Nanobody substitutions against a Lysobacter DUF721 protein

Our target is a DUF721 domain-containing protein from Lysobacter, or possibly one domain of it. The site of interest spans two helical stretches and a short loop.

Target sequence: MEEHVEWFHFTLCRDQSVGPIELRRIWMEASGTTNISVGRDHRAMLGKRAVVYSLRASPRLANLHAIEARLRFLLAQARLNSVLTVVTH

The binder is a 120-residue nanobody, which begins as: QLQLVESGGGLVQAGGSLRLSCTASGRAFTMGWFRQGPGKEREFVARISFLGVFTYYADSVKGRFTISRDNAKNTLYLQMNSLKSEDTAVYYCAAGTDFYSFTPETIDSWGKGTRVTVSS

Structure prediction before any mutation:
Amino acid sequence: MEEHVEWFHFTLCRDQSVGPIELRRIWMEASGTTNISVGRDHRAMLGKRAVVYSLRASPRLANLHAIEARLRFLLAQARLNSVLTVVTH
Amino acid sequence: QLQLVESGGGLVQAGGSLRLSCTASGRAFTMGWFRQGPGKEREFVARISFLGVFTYYADSVKGRFTISRDNAKNTLYLQMNSLKSEDTAVYYCAAGTDFYSFTPETIDSWGKGTRVTVSS
């Protein structure tokens, strides 16, 4: 079993969502690799429960600054109004 | 392994244009072009990301060549404009699973190549 770690997560405004196929396509495009996984769950954020989209990959993922820039660009291009968090390890 | 079949090579005069195509037997992740000129080692030309949003070019071809892909047809293109004699080479289609590590060591599939000759 390959171990993936979370590198980014994001929330969307309440009238938006993204499905698993499109989420995976965005994450593959931003990360530049097929060795990824995605998730959707609920988390306590700033005292509230929110739907959170998790972007996971190998702990060896490199070029995180470039990946973040591409991810922000792709989310905007898809018209997804997001708040993106970078997870450091 | 994907089967990659190039087409569109030929003889063209300097300053001319040529469009290469590469049809893949299935959906590829990263696709790109390499070339090998007479007496030279195979060199990177261009690559394109899975959705086609991101492209990278060798400095020697920037502004003259344009890579694109049509994922519905599993086809990769290289539009070559303002051709020079130094562009004479066999052009190889390539596919791999990593956009940042797109080197002969990480490429899974190669085409047999298509010859481009640029006459002066």

Numbering runs sequentially along each chain, with no antibody scheme. On the target, one helical stretch supplies R25, M28, E29 and S31, the loop supplies G32, T33 and T34, and the other helical stretch supplies R70, F73, L74 and Q77.

Every structure and binding outcome here is computed, and none is measured. Each mutant is made from the best design so far, called the template, and compared with it.

Q: Binder R27 lies near target R25, positive beside positive. Suppose R27->K were present. Would the nanobody be predicted to bind more poorly?

A: Yes, it is predicted to be a poorer binder. K27 makes no consistent contact with the target. Lysine keeps the charge, and the contacts do not explain the decline.

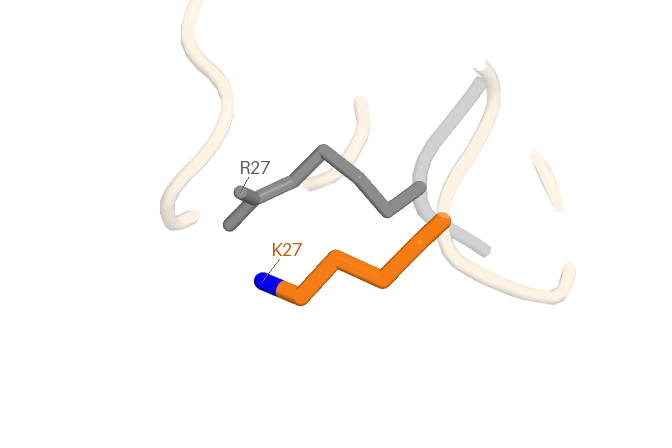
R27->K, with the old side chain gray and the new one orange; target residues, blue in these close-ups, are too distant to appear here. Each close-up shows one of several predicted models, with close polar atoms joined by dashes; the text counts only contacts that most of the models share.

Q: Binder S49 hydrogen-bonds to target E29. Does predicted binding rise after S49->N?

A: No, it falls steeply in the prediction, and the nanobody can no longer be placed reliably. Asparagine can also donate a hydrogen bond, but its longer amide probably misses the geometry of serine's hydroxyl.

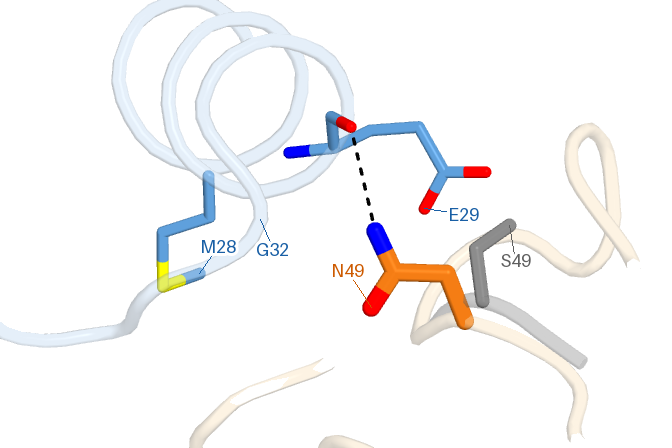
S49->N beside target M28, E29 and G32.

Q: Imagine the template acquires S49->H, replacing that same partner of target E29. Which way would modelled binding move?

A: Far downward, the prediction says, with no dependable arrangement of the complex. An imidazole ring may be too bulky for the space serine occupies.

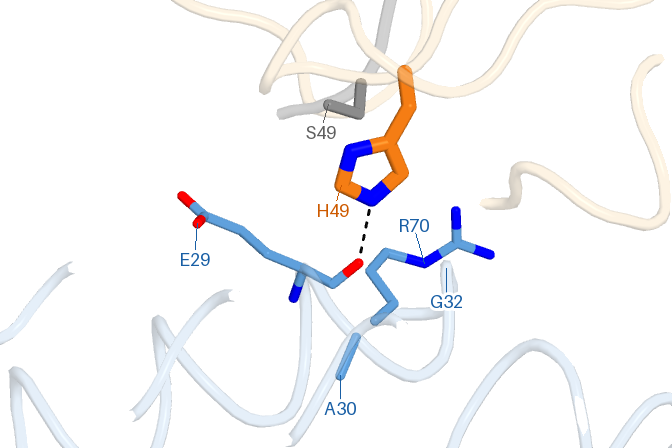
S49->H with target E29, A30, G32 and R70.

Q: Binder L51 rests against target R25 and E29, and its backbone hydrogen-bonds to E29. How does the L51->H mutant compare with the template?

A: It is predicted to bind much more weakly, and its position on the target is uncertain. Leucine likely fits against the hydrocarbon stems of those charged residues better than a flat, polar ring does.

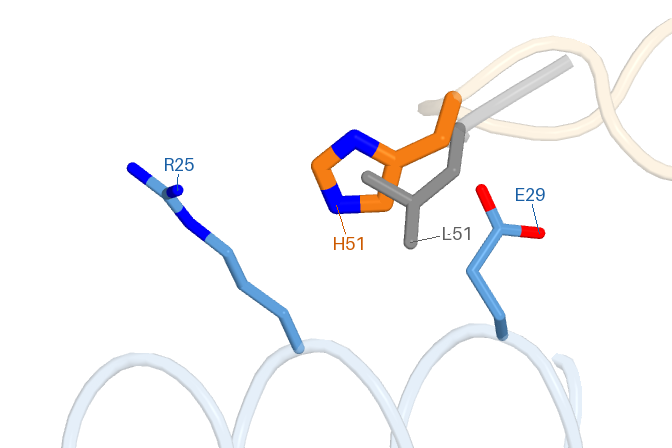
L51->H next to target R25 and E29.

Q: Binder F54 nestles among target E29, R70, F73 and L74. True or false: F54->L would boost predicted affinity.

A: False; predicted affinity drops sharply, and no trustworthy complex emerges. Leucine is still hydrophobic, which suggests that this patch also needs the size or flat face of the ring.

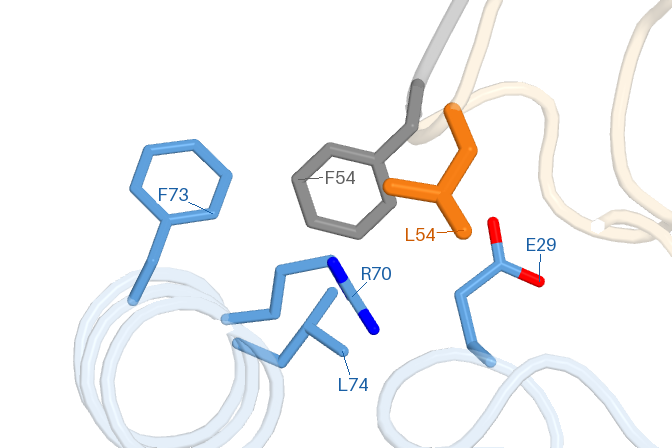
F54->L among target E29, R70, F73 and L74.

Q: Binder Y100 lies against target G32 and R70 and hydrogen-bonds to R70. Does Y100->M strengthen the modelled hold?

A: No, modelled binding gets weaker. M100 only grazes target S31, G32, N63 and R70. Elsewhere, binder F50 loses its packing against target M28, as does binder L51 against target R25. Without tyrosine's ring and hydroxyl, the whole nanobody may sit less snugly.

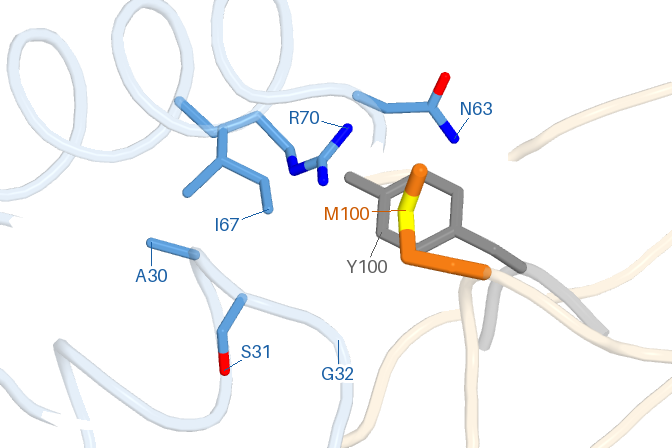
Y100->M with target A30, S31, G32, N63, I67 and R70.

Q: Return to binder L51, which leans on target R25 and E29. Suppose L51->K were present. Should we expect a poorer binder?

A: Yes, a far poorer one is predicted, with no settled placement. Lysine could in principle pair with target E29, but it would also bring a positive charge near target R25, and it probably packs less well than leucine.

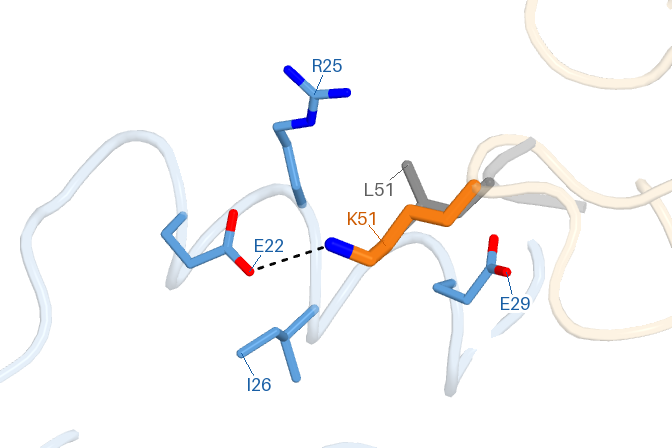
L51->K near target E22, R25, I26 and E29.

Q: F54->G removes the binder side chain that meets target E29, R70, F73 and L74. Does computed binding rise?

A: No, computed binding falls a long way, and the docking becomes unreliable. Glycine presumably leaves the hydrophobic patch uncovered, and it may loosen the binder's loop too.

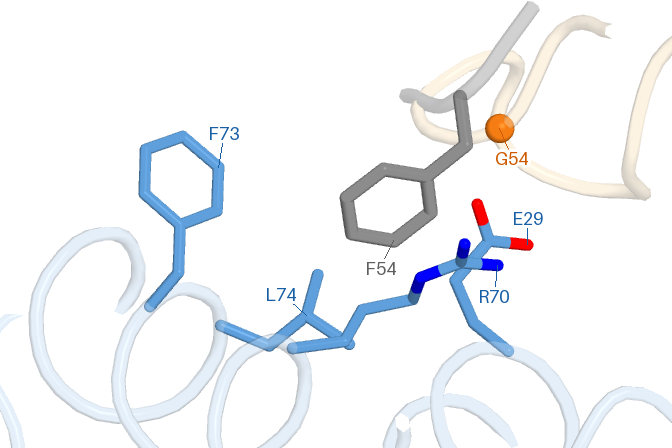
F54->G facing target E29, R70, F73 and L74.

Q: If the template acquires S49->P, at the serine that hydrogen-bonds to target E29, where would predicted binding go?

A: Steeply downward, most likely, as the prediction finds no convincing way to seat the nanobody. Proline has no hydrogen bond to donate and restricts the backbone, and either could be responsible.

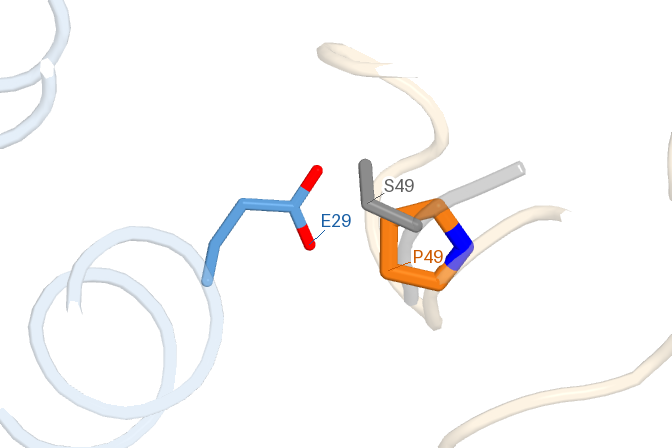
S49->P alongside target E29.

Q: Consider F54->R, at the binder ring that touches target E29, R70, F73 and L74. How does this mutant bind compared with the template?

A: Far more weakly, according to the prediction, and its contacts cannot be assigned with confidence. Arginine is large and has a flat end, but its charge probably sits badly beside target R70 and the nonpolar F73 and L74.

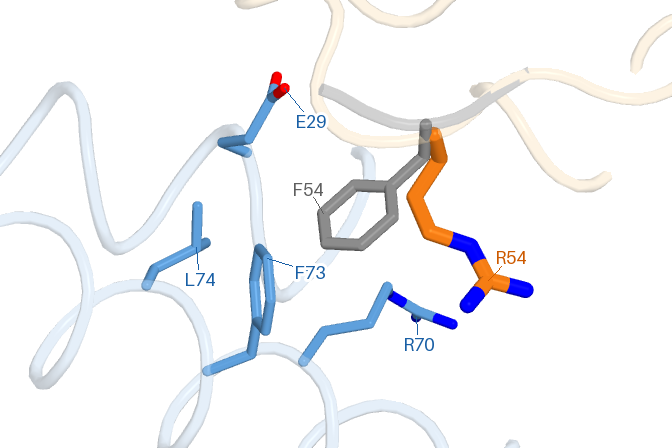
F54->R laid onto the template's pose, with target E29, R70, F73 and L74.

Q: Binder T97 just brushes the target loop at G32, T33 and T34. True or false: T97->E would raise predicted affinity.

A: True, predicted affinity goes up. E97 hydrogen-bonds to target T34, and binder Y100 gains a hydrogen bond to the backbone of target A30. The longer glutamate seems to reach a partner that threonine only approaches. This mutant becomes the template, so T97->E is carried forward.

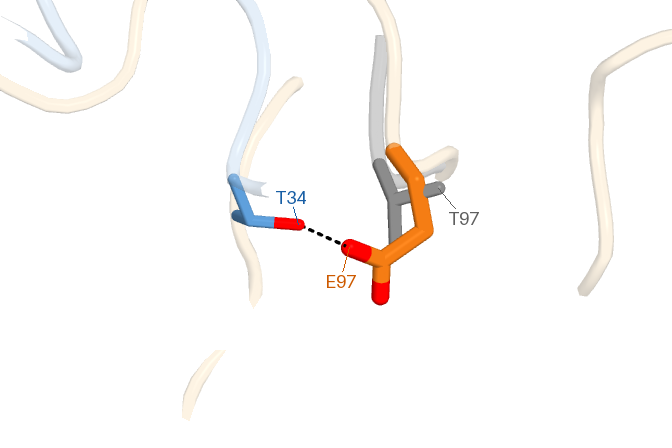
T97->E beside target T34.

Q: On this template, binder F54 still sits against target E29, R70, F73 and L74. Does F54->D strengthen the predicted hold?

A: No, predicted binding gets much weaker, and the complex is left poorly defined. Aspartate might have paired with target R70, but it also brings negative charge toward target E29. As with leucine, glycine and arginine, the missing aromatic ring is the likely common cause.

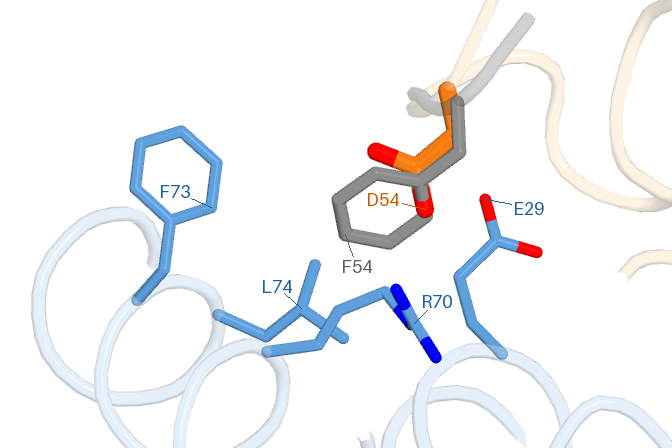
F54->D amid target E29, R70, F73 and L74.

Q: Binder F50 presses against target M28, while its backbone hydrogen-bonds to target E29. Suppose F50->L were present. Would the modelled binder be poorer?

A: Yes, much poorer in the model. L50 keeps the backbone bond but loses the packing against M28. The smaller side chain apparently cannot cover the methionine as the ring does.

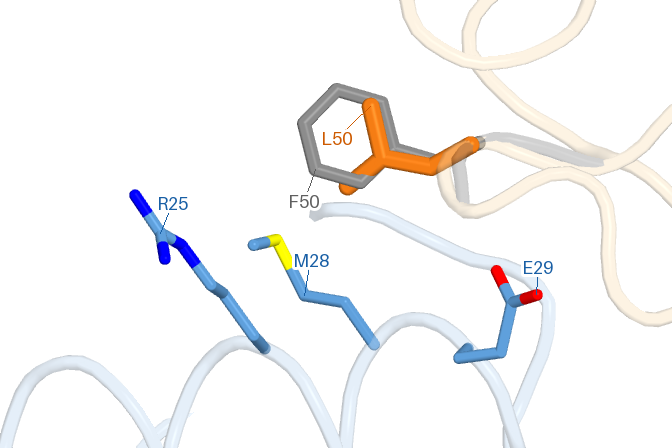
F50->L with target R25, M28 and E29.

Q: L51->D puts an acid where the binder's leucine lies along target R25 and E29. Does computed binding rise?

A: No, computed binding falls heavily. D51 forms a salt bridge with target R25 and keeps both the packing and the backbone bond with target E29, but its negative charge now lies close to that glutamate. Repulsion and lost nonpolar surface probably outweigh the salt bridge.

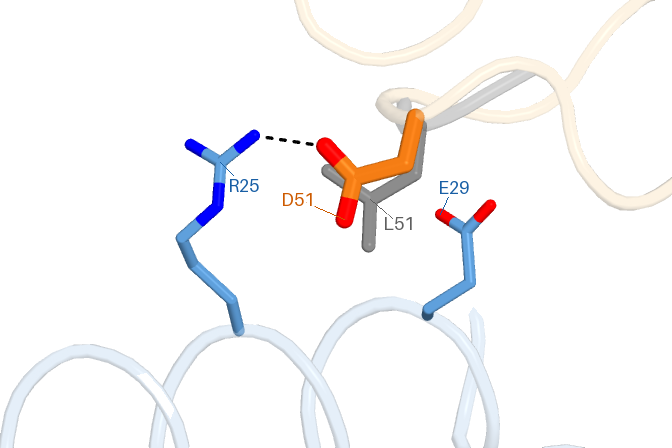
L51->D near target R25 and E29.

Q: Binder G52 makes only glancing contact with target E29. If the template acquires G52->Y, which direction would modelled binding take?

A: Sharply downward, by the prediction. Y52 still hardly meets E29, and binder Y100 loses a contact with target I67. The ring adds no real packing, and the loop may need a backbone shape that glycine adopts more easily.

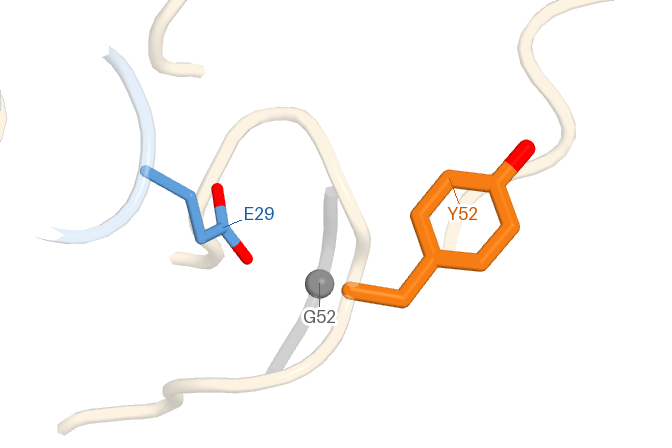
G52->Y next to target E29.

Q: Binder V53 fits against target E29, F73 and L74, with a backbone hydrogen bond to E29. How does the V53->I mutant bind relative to the template?

A: It is predicted to bind far more weakly. I53 keeps the backbone bond and its contacts with F73 and L74, but no longer packs against E29. Binder Y100 also loses its bond to target A30 and its contact with target I67. One extra carbon may be enough to disturb a close fit.

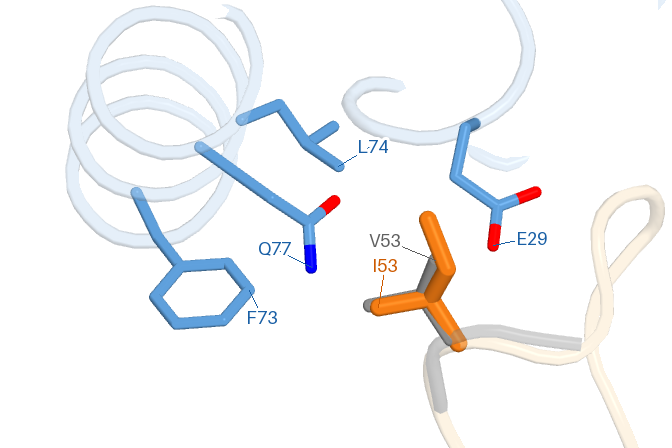
V53->I among target E29, F73, L74 and Q77.

Q: Binder D98 lightly touches target G32. True or false: D98->L would boost computed affinity.

A: False; computed affinity goes far down, and the nanobody has no reliable position. So faint a contact does not explain this, though the aspartate may help shape its own loop.

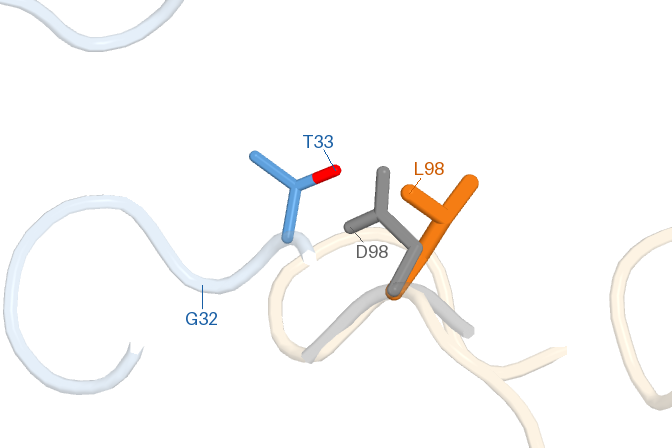
D98->L laid onto the template's pose, with target G32 and T33.

Q: Binder F99 lies against target G32, and their backbones share a hydrogen bond. Does F99->T strengthen the predicted hold?

A: Yes, it greatly strengthens predicted binding, and this mutant becomes the template. T99 keeps both interactions with G32, while binder Y100 loses its bond to target A30 and its packing against target S31 and I67. These contacts do not account for the gain; perhaps a small, branched side chain supports the backbone pairing better. The result also cautions against blaming the earlier declines at binder positions 52 and 53 on Y100's lost contacts alone.

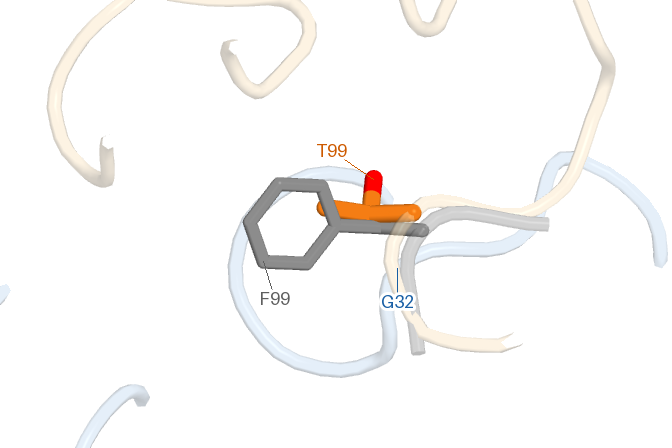
F99->T beside target G32.

The best design overall carries T97->E and F99->T. It is predicted to bind far better than the starting nanobody, and its interface is modelled with confidence.

Final sequence: QLQLVESGGGLVQAGGSLRLSCTASGRAFTMGWFRQGPGKEREFVARISFLGVFTYYADSVKGRFTISRDNAKNTLYLQMNSLKSEDTAVYYCAAGEDTYSFTPETIDSWGKGTRVTVSS

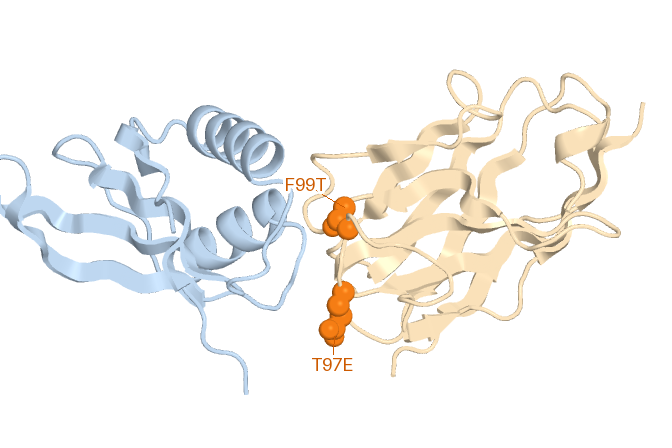
The whole final complex, with the target pale blue, the binder pale orange, and the side chains from T97->E and F99->T as orange spheres.

So what does this target want from a binder? The predictions favor surrounding target E29 with hydrogen bonds, supplied in the final design by binder S49 and the backbones of F50, L51, G52 and V53. They favor keeping serine at 49 and glycine at 52, with closely fitted nonpolar side chains around them: a ring at 50 for target M28, leucine at 51 along target R25, and valine at 53 and a ring at 54 for target F73 and L74. Binder F29 also covers target M28 and the loop, though no mutant tests it.

Along the target loop, the predictions favor threonine at binder position 99, its backbone paired with target G32, and tyrosine at 100, bonded to target R70. They prefer glutamate to threonine at binder position 97, although its bond to target T34 is not among the final model's main contacts. They also favor retaining binder R27 and D98, for reasons the contacts leave open.

They weigh against polar or charged side chains at binder positions 51 and 54, added bulk at 49, 52 and 53, and loss of the rings at 50, 54 and 100. Around target E29, even conservative substitutions carry a large predicted cost.